Mutating a minibinder against a putative gamma-glutamylcyclotransferase

The target is a putative gamma-glutamylcyclotransferase from bacteria.

Target sequence: MADPAAPSPESGEDADALFVYGSLMCADIFERVSGVPARLEPAELPGYRRWSVRGEDYPAIVPDPPAVVAGRLVRALPAAAWPRLDRFEGELYRRCSVRVQLPGGRALPAQAYVLDPAERHRLDAPHWSFEAFLDGGKQRFLARYGGFADEAQPSSRQARPNT

Starting minibinder sequence: GIQREILRELKKRFSREDLEFVARMNAQGKRPHDLAKDPRYKRLSDEMKEVIREVLRRHGIDLSPININIVMNGDDFKVATFNPSA

Folding the sequences together gives this model.
Amino acid sequence: MADPAAPSPESGEDADALFVYGSLMCADIFERVSGVPARLEPAELPGYRRWSVRGEDYPAIVPDPPAVVAGRLVRALPAAAWPRLDRFEGELYRRCSVRVQLPGGRALPAQAYVLDPAERHRLDAPHWSFEAFLDGGKQRFLARYGGFADEAQPSSRQARPNT
Amino acid sequence: GIQREILRELKKRFSREDLEFVARMNAQGKRPHDLAKDPRYKRLSDEMKEVIREVLRRHGIDLSPININIVMNGDDFKVATFNPSA
């Protein structure tokens, strides 16, 4: 019996999956930001190119039809994770509906943080290395922001990084 | 620490009413670009970010862009800062 309630891959509306391609590919960073355990699956996002951002250790993606971004997919995010992710990413990115490809060719709807078009002037090189990030950029990233506030909530203690 | 210095400077430069307004807006769970559609929120948020950048620079920290979250904490406020990083 087919599942007639399955979301339409073409719309991507209400997708509860997130495609990550930068610092959020680190499980510890992802869990700190989102408040949930990371289940990072290999995935690709066709139609986008990953760029370095001038002066920063993190990347951004923009539409680029011939290109493909290698990253990870996190599925089944609870509703409460999205405001945390949105606050963390701020206005530099917009959360957009996309279609990702898994190994074996299956396509799934997801959301991704895509560079706000108004911020294109911040792009530096049309490539960014996760290996380089792990080798040094991650430590700088964590050191620059990790000491200000573990909790920015009025009620209860949560595993919210720098909220 | 730096958080207390940030909060002290914000209280010096902004009324309690303005700080409460921003904190209530931040608590709505809306996307940042949707919050930015409110002209009062956009102006205050940008001004508060500049105050925070001034404090951070005094401590040798140069963040641009920054994201901030100001929330009510009892009769007071808490402030968090972080970088975007997708």

Nothing here has been tested in the laboratory, and all structures and effects on binding are computed.

1. What does A80N do in the binder's second strand? Prediction: Predicted affinity is about the same. Ala80 has no consistent partner on the target, while Asn80 rests against the target's Gly147. Binder His33 also gains a hydrogen bond to the backbone of target Tyr93, but the additions bring no clear benefit. The starting design remains the reference.

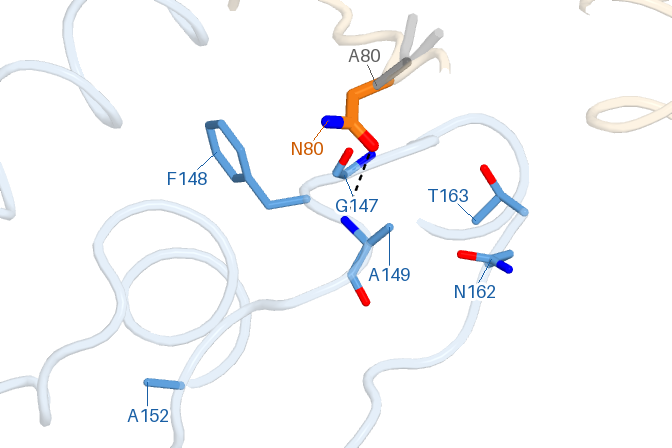
A80N near target Gly147, Phe148 and Ala149, with the old side chain in gray, the new one in orange and target residues in blue. The close-ups each come from a single predicted structure, whose polar contacts are dashed; some don't hold up in repeat predictions, and the text doesn't count them.

2. How does P84A fare in the binder's C-terminal loop? Prediction: The mutant has much lower predicted affinity and is dropped. Pro84 sits against the target's Glu89, Leu92 and Tyr93, whereas with alanine the binder cannot be placed reliably. The proline ring probably both fits this site and restrains the backbone of the tail.

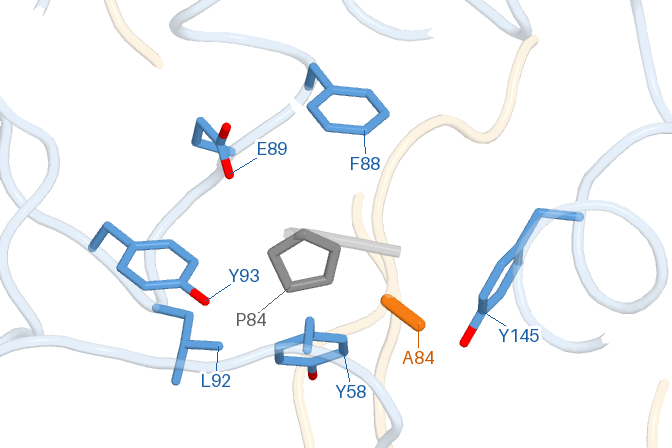
P84A laid onto the reference pose, near target Tyr58, Glu89, Leu92 and Tyr93.

3. What follows from N83P, one residue earlier in that loop? Prediction: Predicted affinity is higher, and this mutant becomes the reference. Asn83 touches the target's Phe141 and Tyr145, and Pro83 keeps the contact with Phe141. Binder Ser85 rearranges its hydrogen bonds with target Ser23, and binder His33 gains one to the backbone of target Tyr93. A nonpolar ring may suit the aromatic surface better than an amide does, while also stiffening the tail.

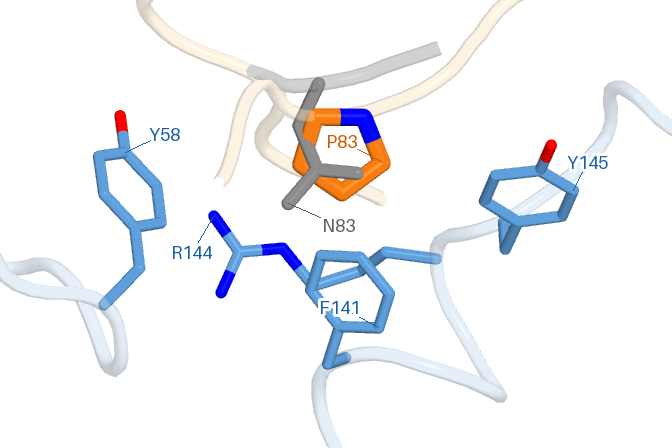
N83P beside target Tyr58, Phe141, Arg144 and Tyr145.

4. What is the effect of F82L in the second strand? Prediction: Leucine gives lower predicted affinity, so Phe82 stays. The phenylalanine lies against the target's Arg87, Phe88, Tyr145 and Glu151. Leu82 keeps Arg87 and Phe88 but exchanges the others for Phe148, and binder Asn67 and Ser85 lose hydrogen bonds to the target backbone. A flat ring seems to fit this partly aromatic site better than a branched chain.

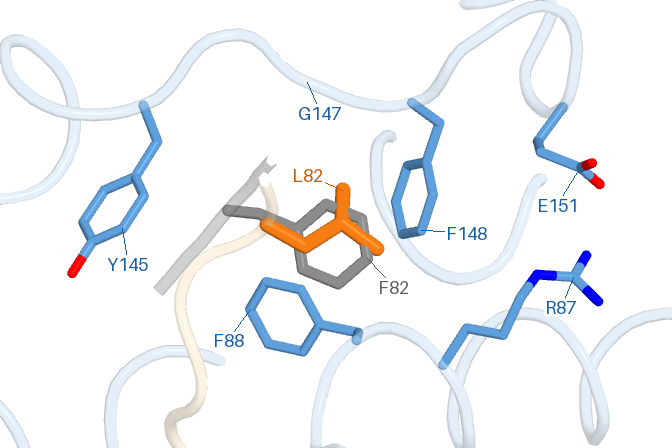
F82L among target Arg87, Phe88, Tyr145, Phe148 and Glu151.

5. What happens with P84L in the C-terminal loop? Prediction: Predicted affinity is far lower, and the reference is unchanged. Here Pro84 nestles among the target's Tyr58, Glu89, Leu92 and Tyr93, while the leucine mutant yields no dependable complex. Since neither a smaller nor a larger nonpolar residue replaces it, proline's shape and backbone restraint probably matter more than hydrophobicity alone.

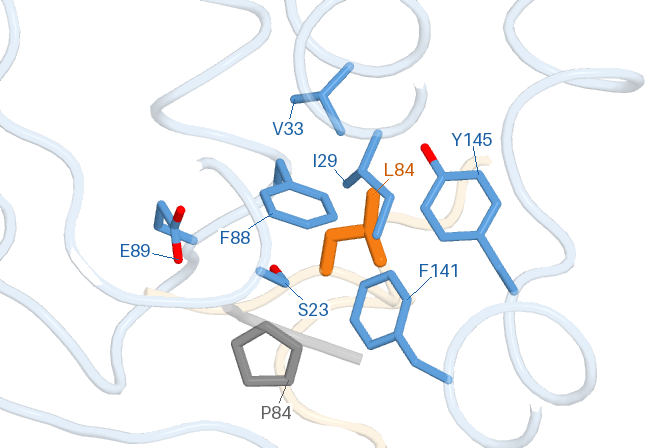
P84L laid onto the reference pose, with target Ser23, Phe88, Glu89, Phe141 and Tyr145.

6. How does the binder respond to N67H in its first strand? Prediction: The result is much lower predicted affinity, so Asn67 is retained. Its amide hydrogen-bonds to the backbone of the target's Phe88 and Glu89, at the end of a helix. With histidine, the binder's position becomes uncertain. The bulkier ring can also form hydrogen bonds, but probably cannot match the amide's geometry.

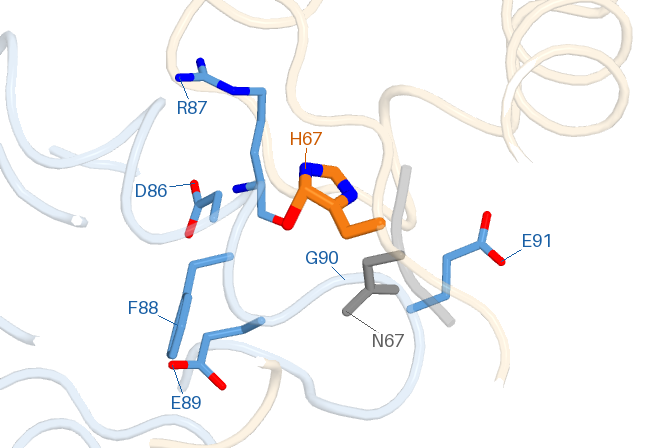
N67H beside target Arg87, Phe88, Glu89 and Gly90.

7. What comes of A36I/F82Y, in the third helix and second strand? Prediction: Together they give higher predicted affinity, and both enter the reference. Ala36 only grazes the target's Glu91, whereas the larger Ile36 rests against it. Tyr82 keeps an aromatic ring against target Phe88 and Tyr145 but leaves Arg87 and Glu151. Binder Arg31 gains a salt bridge to target Asp14, while binder Lys42 loses its bridge to Glu91. Neither mutation is tried alone, so the credit cannot be divided.

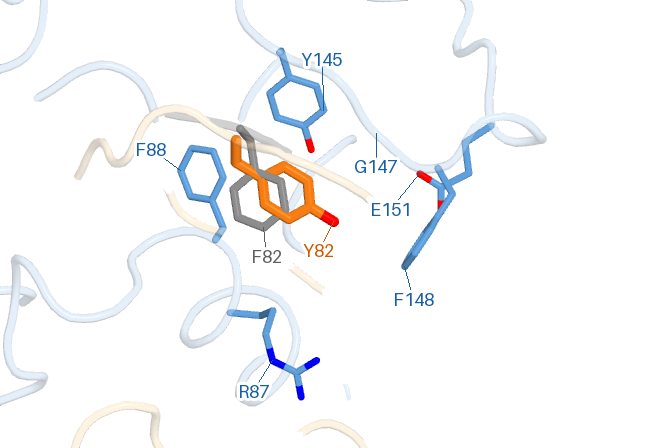
The F82Y mutation of A36I/F82Y, near target Arg87, Phe88, Tyr145 and Phe148.

8. What does S64R/A86I do, in the loop before the first strand and at the C-terminus? Prediction: Predicted affinity is far lower, and both mutations are discarded. Ser64 only brushes the target's Glu56. Ala86 tucks against target Tyr21 and Tyr93, with its backbone hydrogen-bonded to Gly22 and Glu89. The mutant has no trustworthy binding arrangement. Isoleucine may crowd the terminal site, but the arginine could also be responsible.

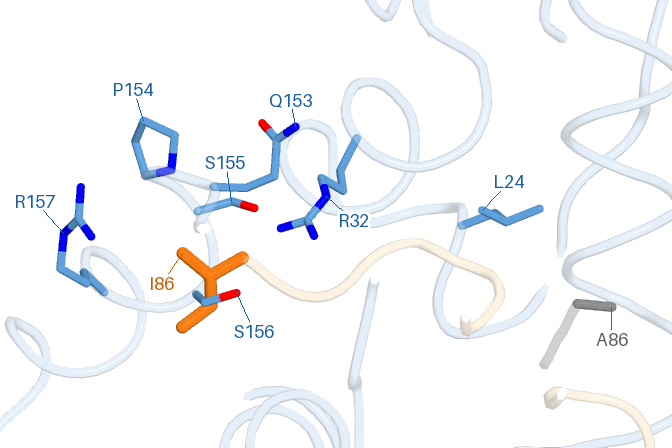
The A86I mutation of S64R/A86I laid onto the reference pose, with target Leu24, Arg32 and Gln153 to Arg157.

9. How does N67T fare in the first strand? Prediction: This mutant's predicted affinity is lower, and the reference stands. Thr67 touches the target's Gly90 but lacks the hydrogen bonds that Asn67 makes to the backbone of target Phe88 and Glu89. Taken with the histidine result, this suggests that the site needs asparagine's particular reach and shape, and that polarity is not enough.

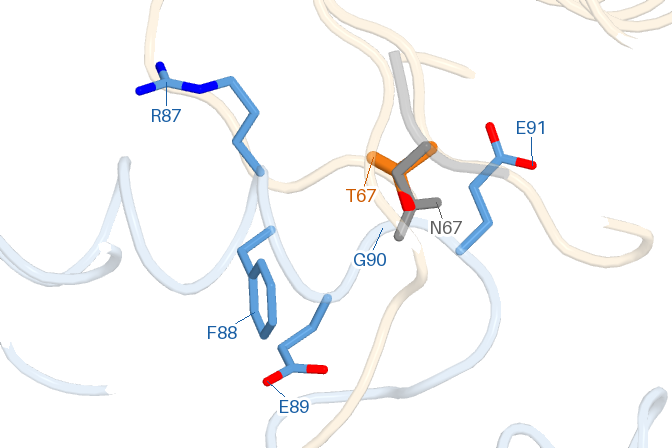
N67T beside target Phe88, Glu89 and Gly90.

10. What is the effect of I36K in the third helix? Prediction: Lysine brings lower predicted affinity, so Ile36 stays. Both residues lie against the target's Glu91, and Lys36 adds a salt bridge to it. However, binder Arg31 loses its salt bridge to target Asp14, and binder Gln3 and His33 lose hydrogen bonds to target Gly147 and Arg94, respectively. The new charge pair apparently does not repay those losses or the cost of restraining a flexible side chain.

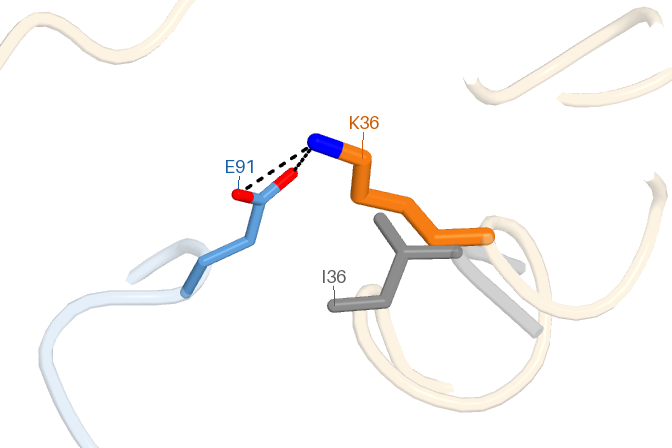
I36K next to target Glu91.

11. What follows from H33D in the same helix? Prediction: Predicted affinity is much lower, and the mutation is left out. His33 hydrogen-bonds to the backbone of the target's Glu91 and Tyr93 and to the side chains of Arg94 and Asp116. The aspartate mutant cannot be positioned with confidence. Its shorter side chain probably fails to span these partners, and it would bring negative charge close to Glu91 and Asp116.

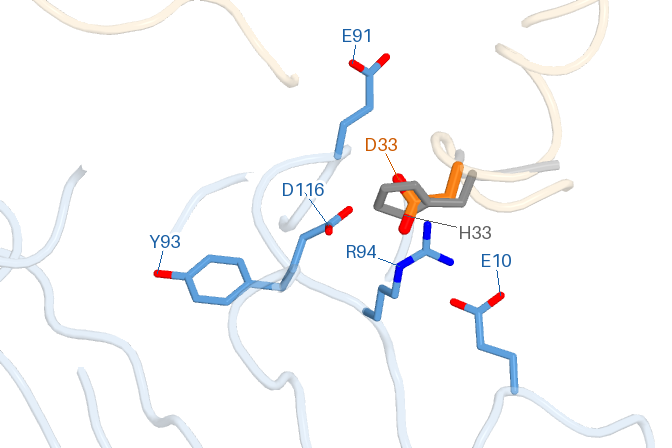
H33D laid onto the reference pose, near target Glu91, Tyr93, Arg94 and Asp116.

12. What happens with S85G, next to the C-terminal residue? Prediction: The mutant shows higher predicted affinity and becomes the reference. Ser85 hydrogen-bonds to the target's Ser23 and touches Tyr58, Phe88 and Phe141. Gly85 gives up those side-chain contacts, but bonds to Ser23 through its backbone and keeps the backbone bond to target Glu89. Binder Pro84 also regains contact with target Tyr93. Removing the side chain may let the tail settle more closely.

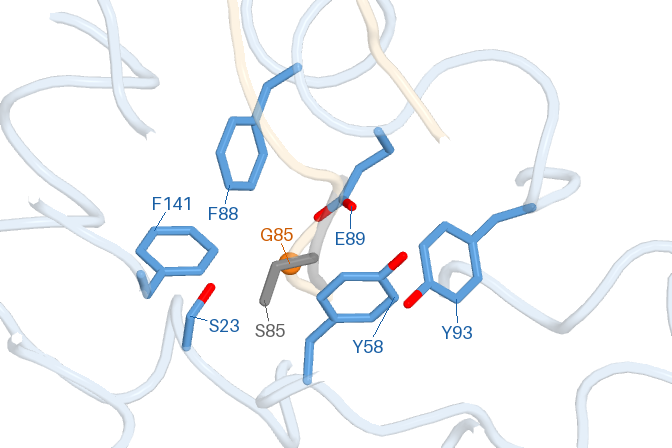
S85G among target Ser23, Tyr58, Phe88, Glu89 and Phe141.

13. How does P32Q fare at the start of the third helix? Prediction: Predicted affinity is higher, and Gln32 joins the reference. Pro32 touches the target's Asp86 and Gly90, while Gln32 lies against Gly90 and Glu91 and hydrogen-bonds to target Arg87. The backbones of binder Gln28 and Lys30 also gain bonds to Arg87, although binder His33 and Pro84 lose contacts with target Tyr93. Unlike the proline ring, the amide can accept a hydrogen bond, and it may help organize this network around the arginine.

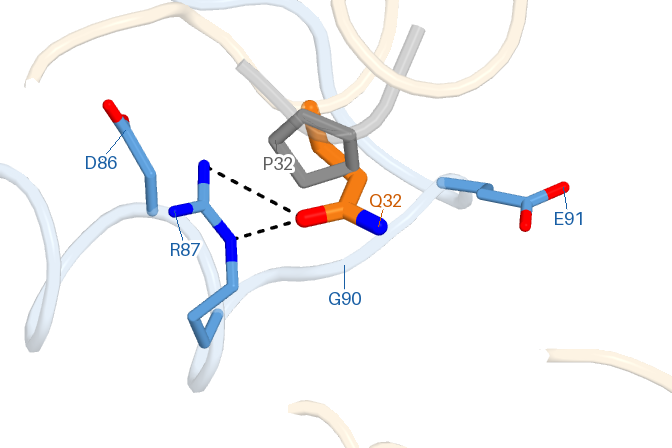
P32Q near target Asp86, Arg87, Gly90 and Glu91.

14. What does Y41E do in the fourth helix? Prediction: It leaves predicted affinity far lower, so Tyr41 is kept. The tyrosine makes only a glancing contact with the target's Arg87, yet the glutamate mutant gives no reliable complex. The contacts do not explain so large a loss. Tyr41 may support the binder's own fold.

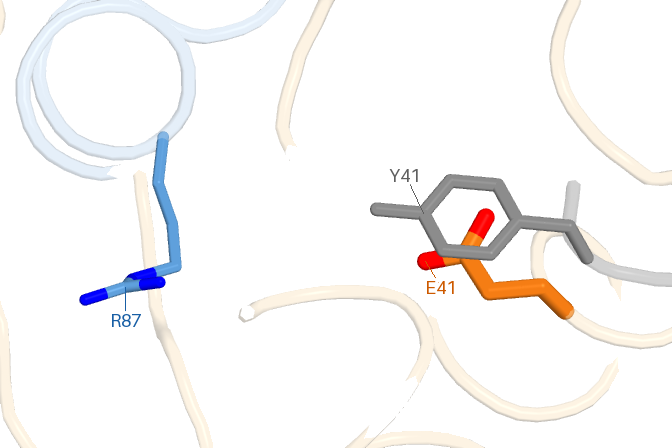
Y41E near target Arg87.

15. What comes of N69V in the first strand? Prediction: Much lower predicted affinity results, and the reference keeps Asn69. Both side chains touch the target's Arg87 and Phe148, but with valine the backbones of binder Asn26 and Gln28 no longer hydrogen-bond to Arg87. A branched, nonpolar neighbor may disturb the position of the arginine.

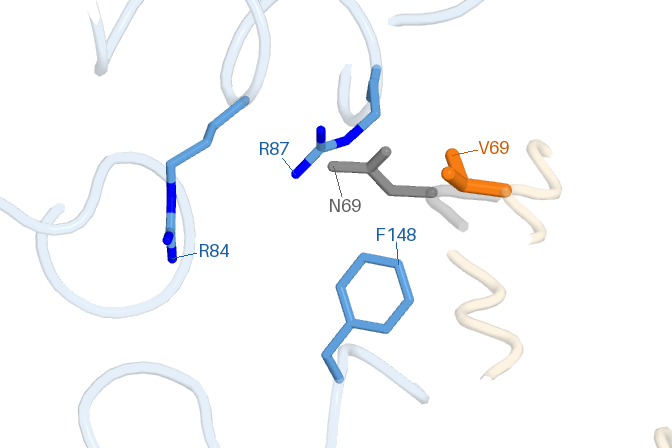
N69V with target Arg84, Arg87 and Phe148.

16. What is the effect of N26Q in the second helix? Prediction: The mutant's predicted affinity is far lower, so Asn26 remains. Like asparagine, Gln26 touches the target's Arg87 and bonds to it through the backbone. However, binder Gln28 and Lys30 lose their backbone bonds to Arg87, and binder Leu35 loses contact with it. One extra methylene may be enough to distort the site, and a new backbone bond from binder Thr81 to target Gly147 does not compensate.

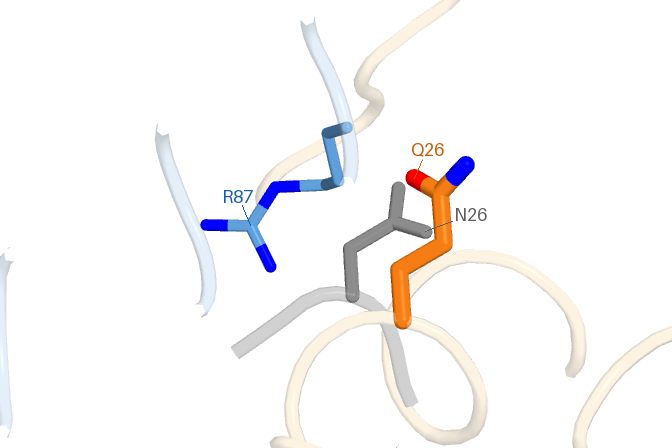
N26Q beside target Arg87.

17. How does I36R/V79W fare, in the third helix and second strand? Prediction: Predicted affinity is much lower, and neither mutation is kept. Arg36 preserves isoleucine's contact with the target's Glu91 and adds a salt bridge. Val79 skims target Gly146, Gly147 and Phe148, whereas Trp79 finds no consistent partner. The binder shifts on the target, and its Gln28 and Lys30 lose their backbone bonds to target Arg87. Either mutation, or both, could cause the loss.

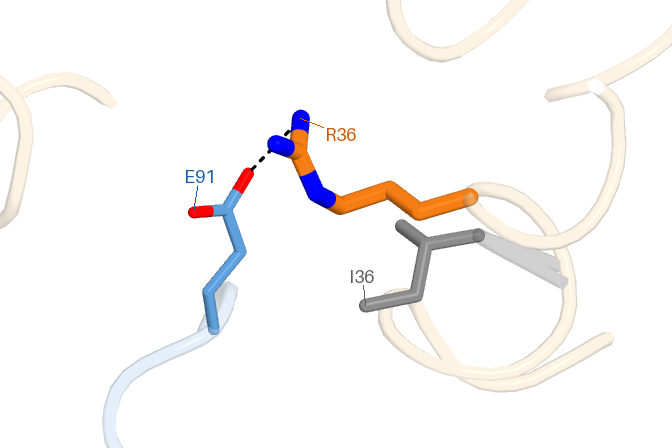
The I36R mutation of I36R/V79W, next to target Glu91.

The best design overall is mutant 13, which carries P32Q/A36I/F82Y/N83P/S85G. Its interface is modelled with confidence, and its predicted affinity is much higher than that of the starting design.

Final sequence: GIQREILRELKKRFSREDLEFVARMNAQGKRQHDLIKDPRYKRLSDEMKEVIREVLRRHGIDLSPININIVMNGDDFKVATYPPGA

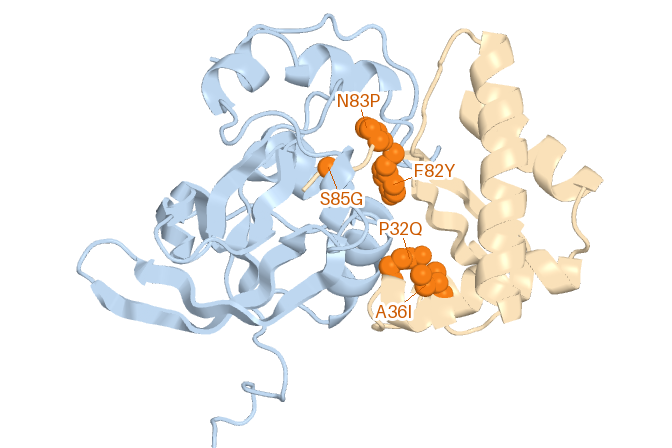
The whole final complex, with the target in pale blue, the binder in pale orange and the side chains that differ from the start as orange spheres.

What does this target want from a binder? The predictions favor a close polar fit around target Arg87, supplied by binder Gln32 and the backbones of Asn26, Gln28 and Lys30, with Asn69 alongside. They also favor asparagine at binder position 67 to reach the backbone of target Phe88 and Glu89, and histidine at 33 to link target Glu91 and Asp116. At binder position 36, isoleucine is preferred to lysine against target Glu91.

Toward the binder's C-terminus, the predictions favor an aromatic ring at 82 against target Phe88 and Tyr145, prolines at 83 and 84, and glycine at 85, whose backbone bonds to target Ser23. Alanine is the safer choice at 86, although its replacement is tried only alongside another mutation.

The predictions argue against replacing binder Pro84, putting an acid at 33 or 41, or changing the asparagines at 26, 67 and 69, even conservatively. An added salt bridge to target Glu91 does not by itself promise higher predicted affinity, and mutants that loosen the binder's backbone bonds to target Arg87 consistently fare poorly.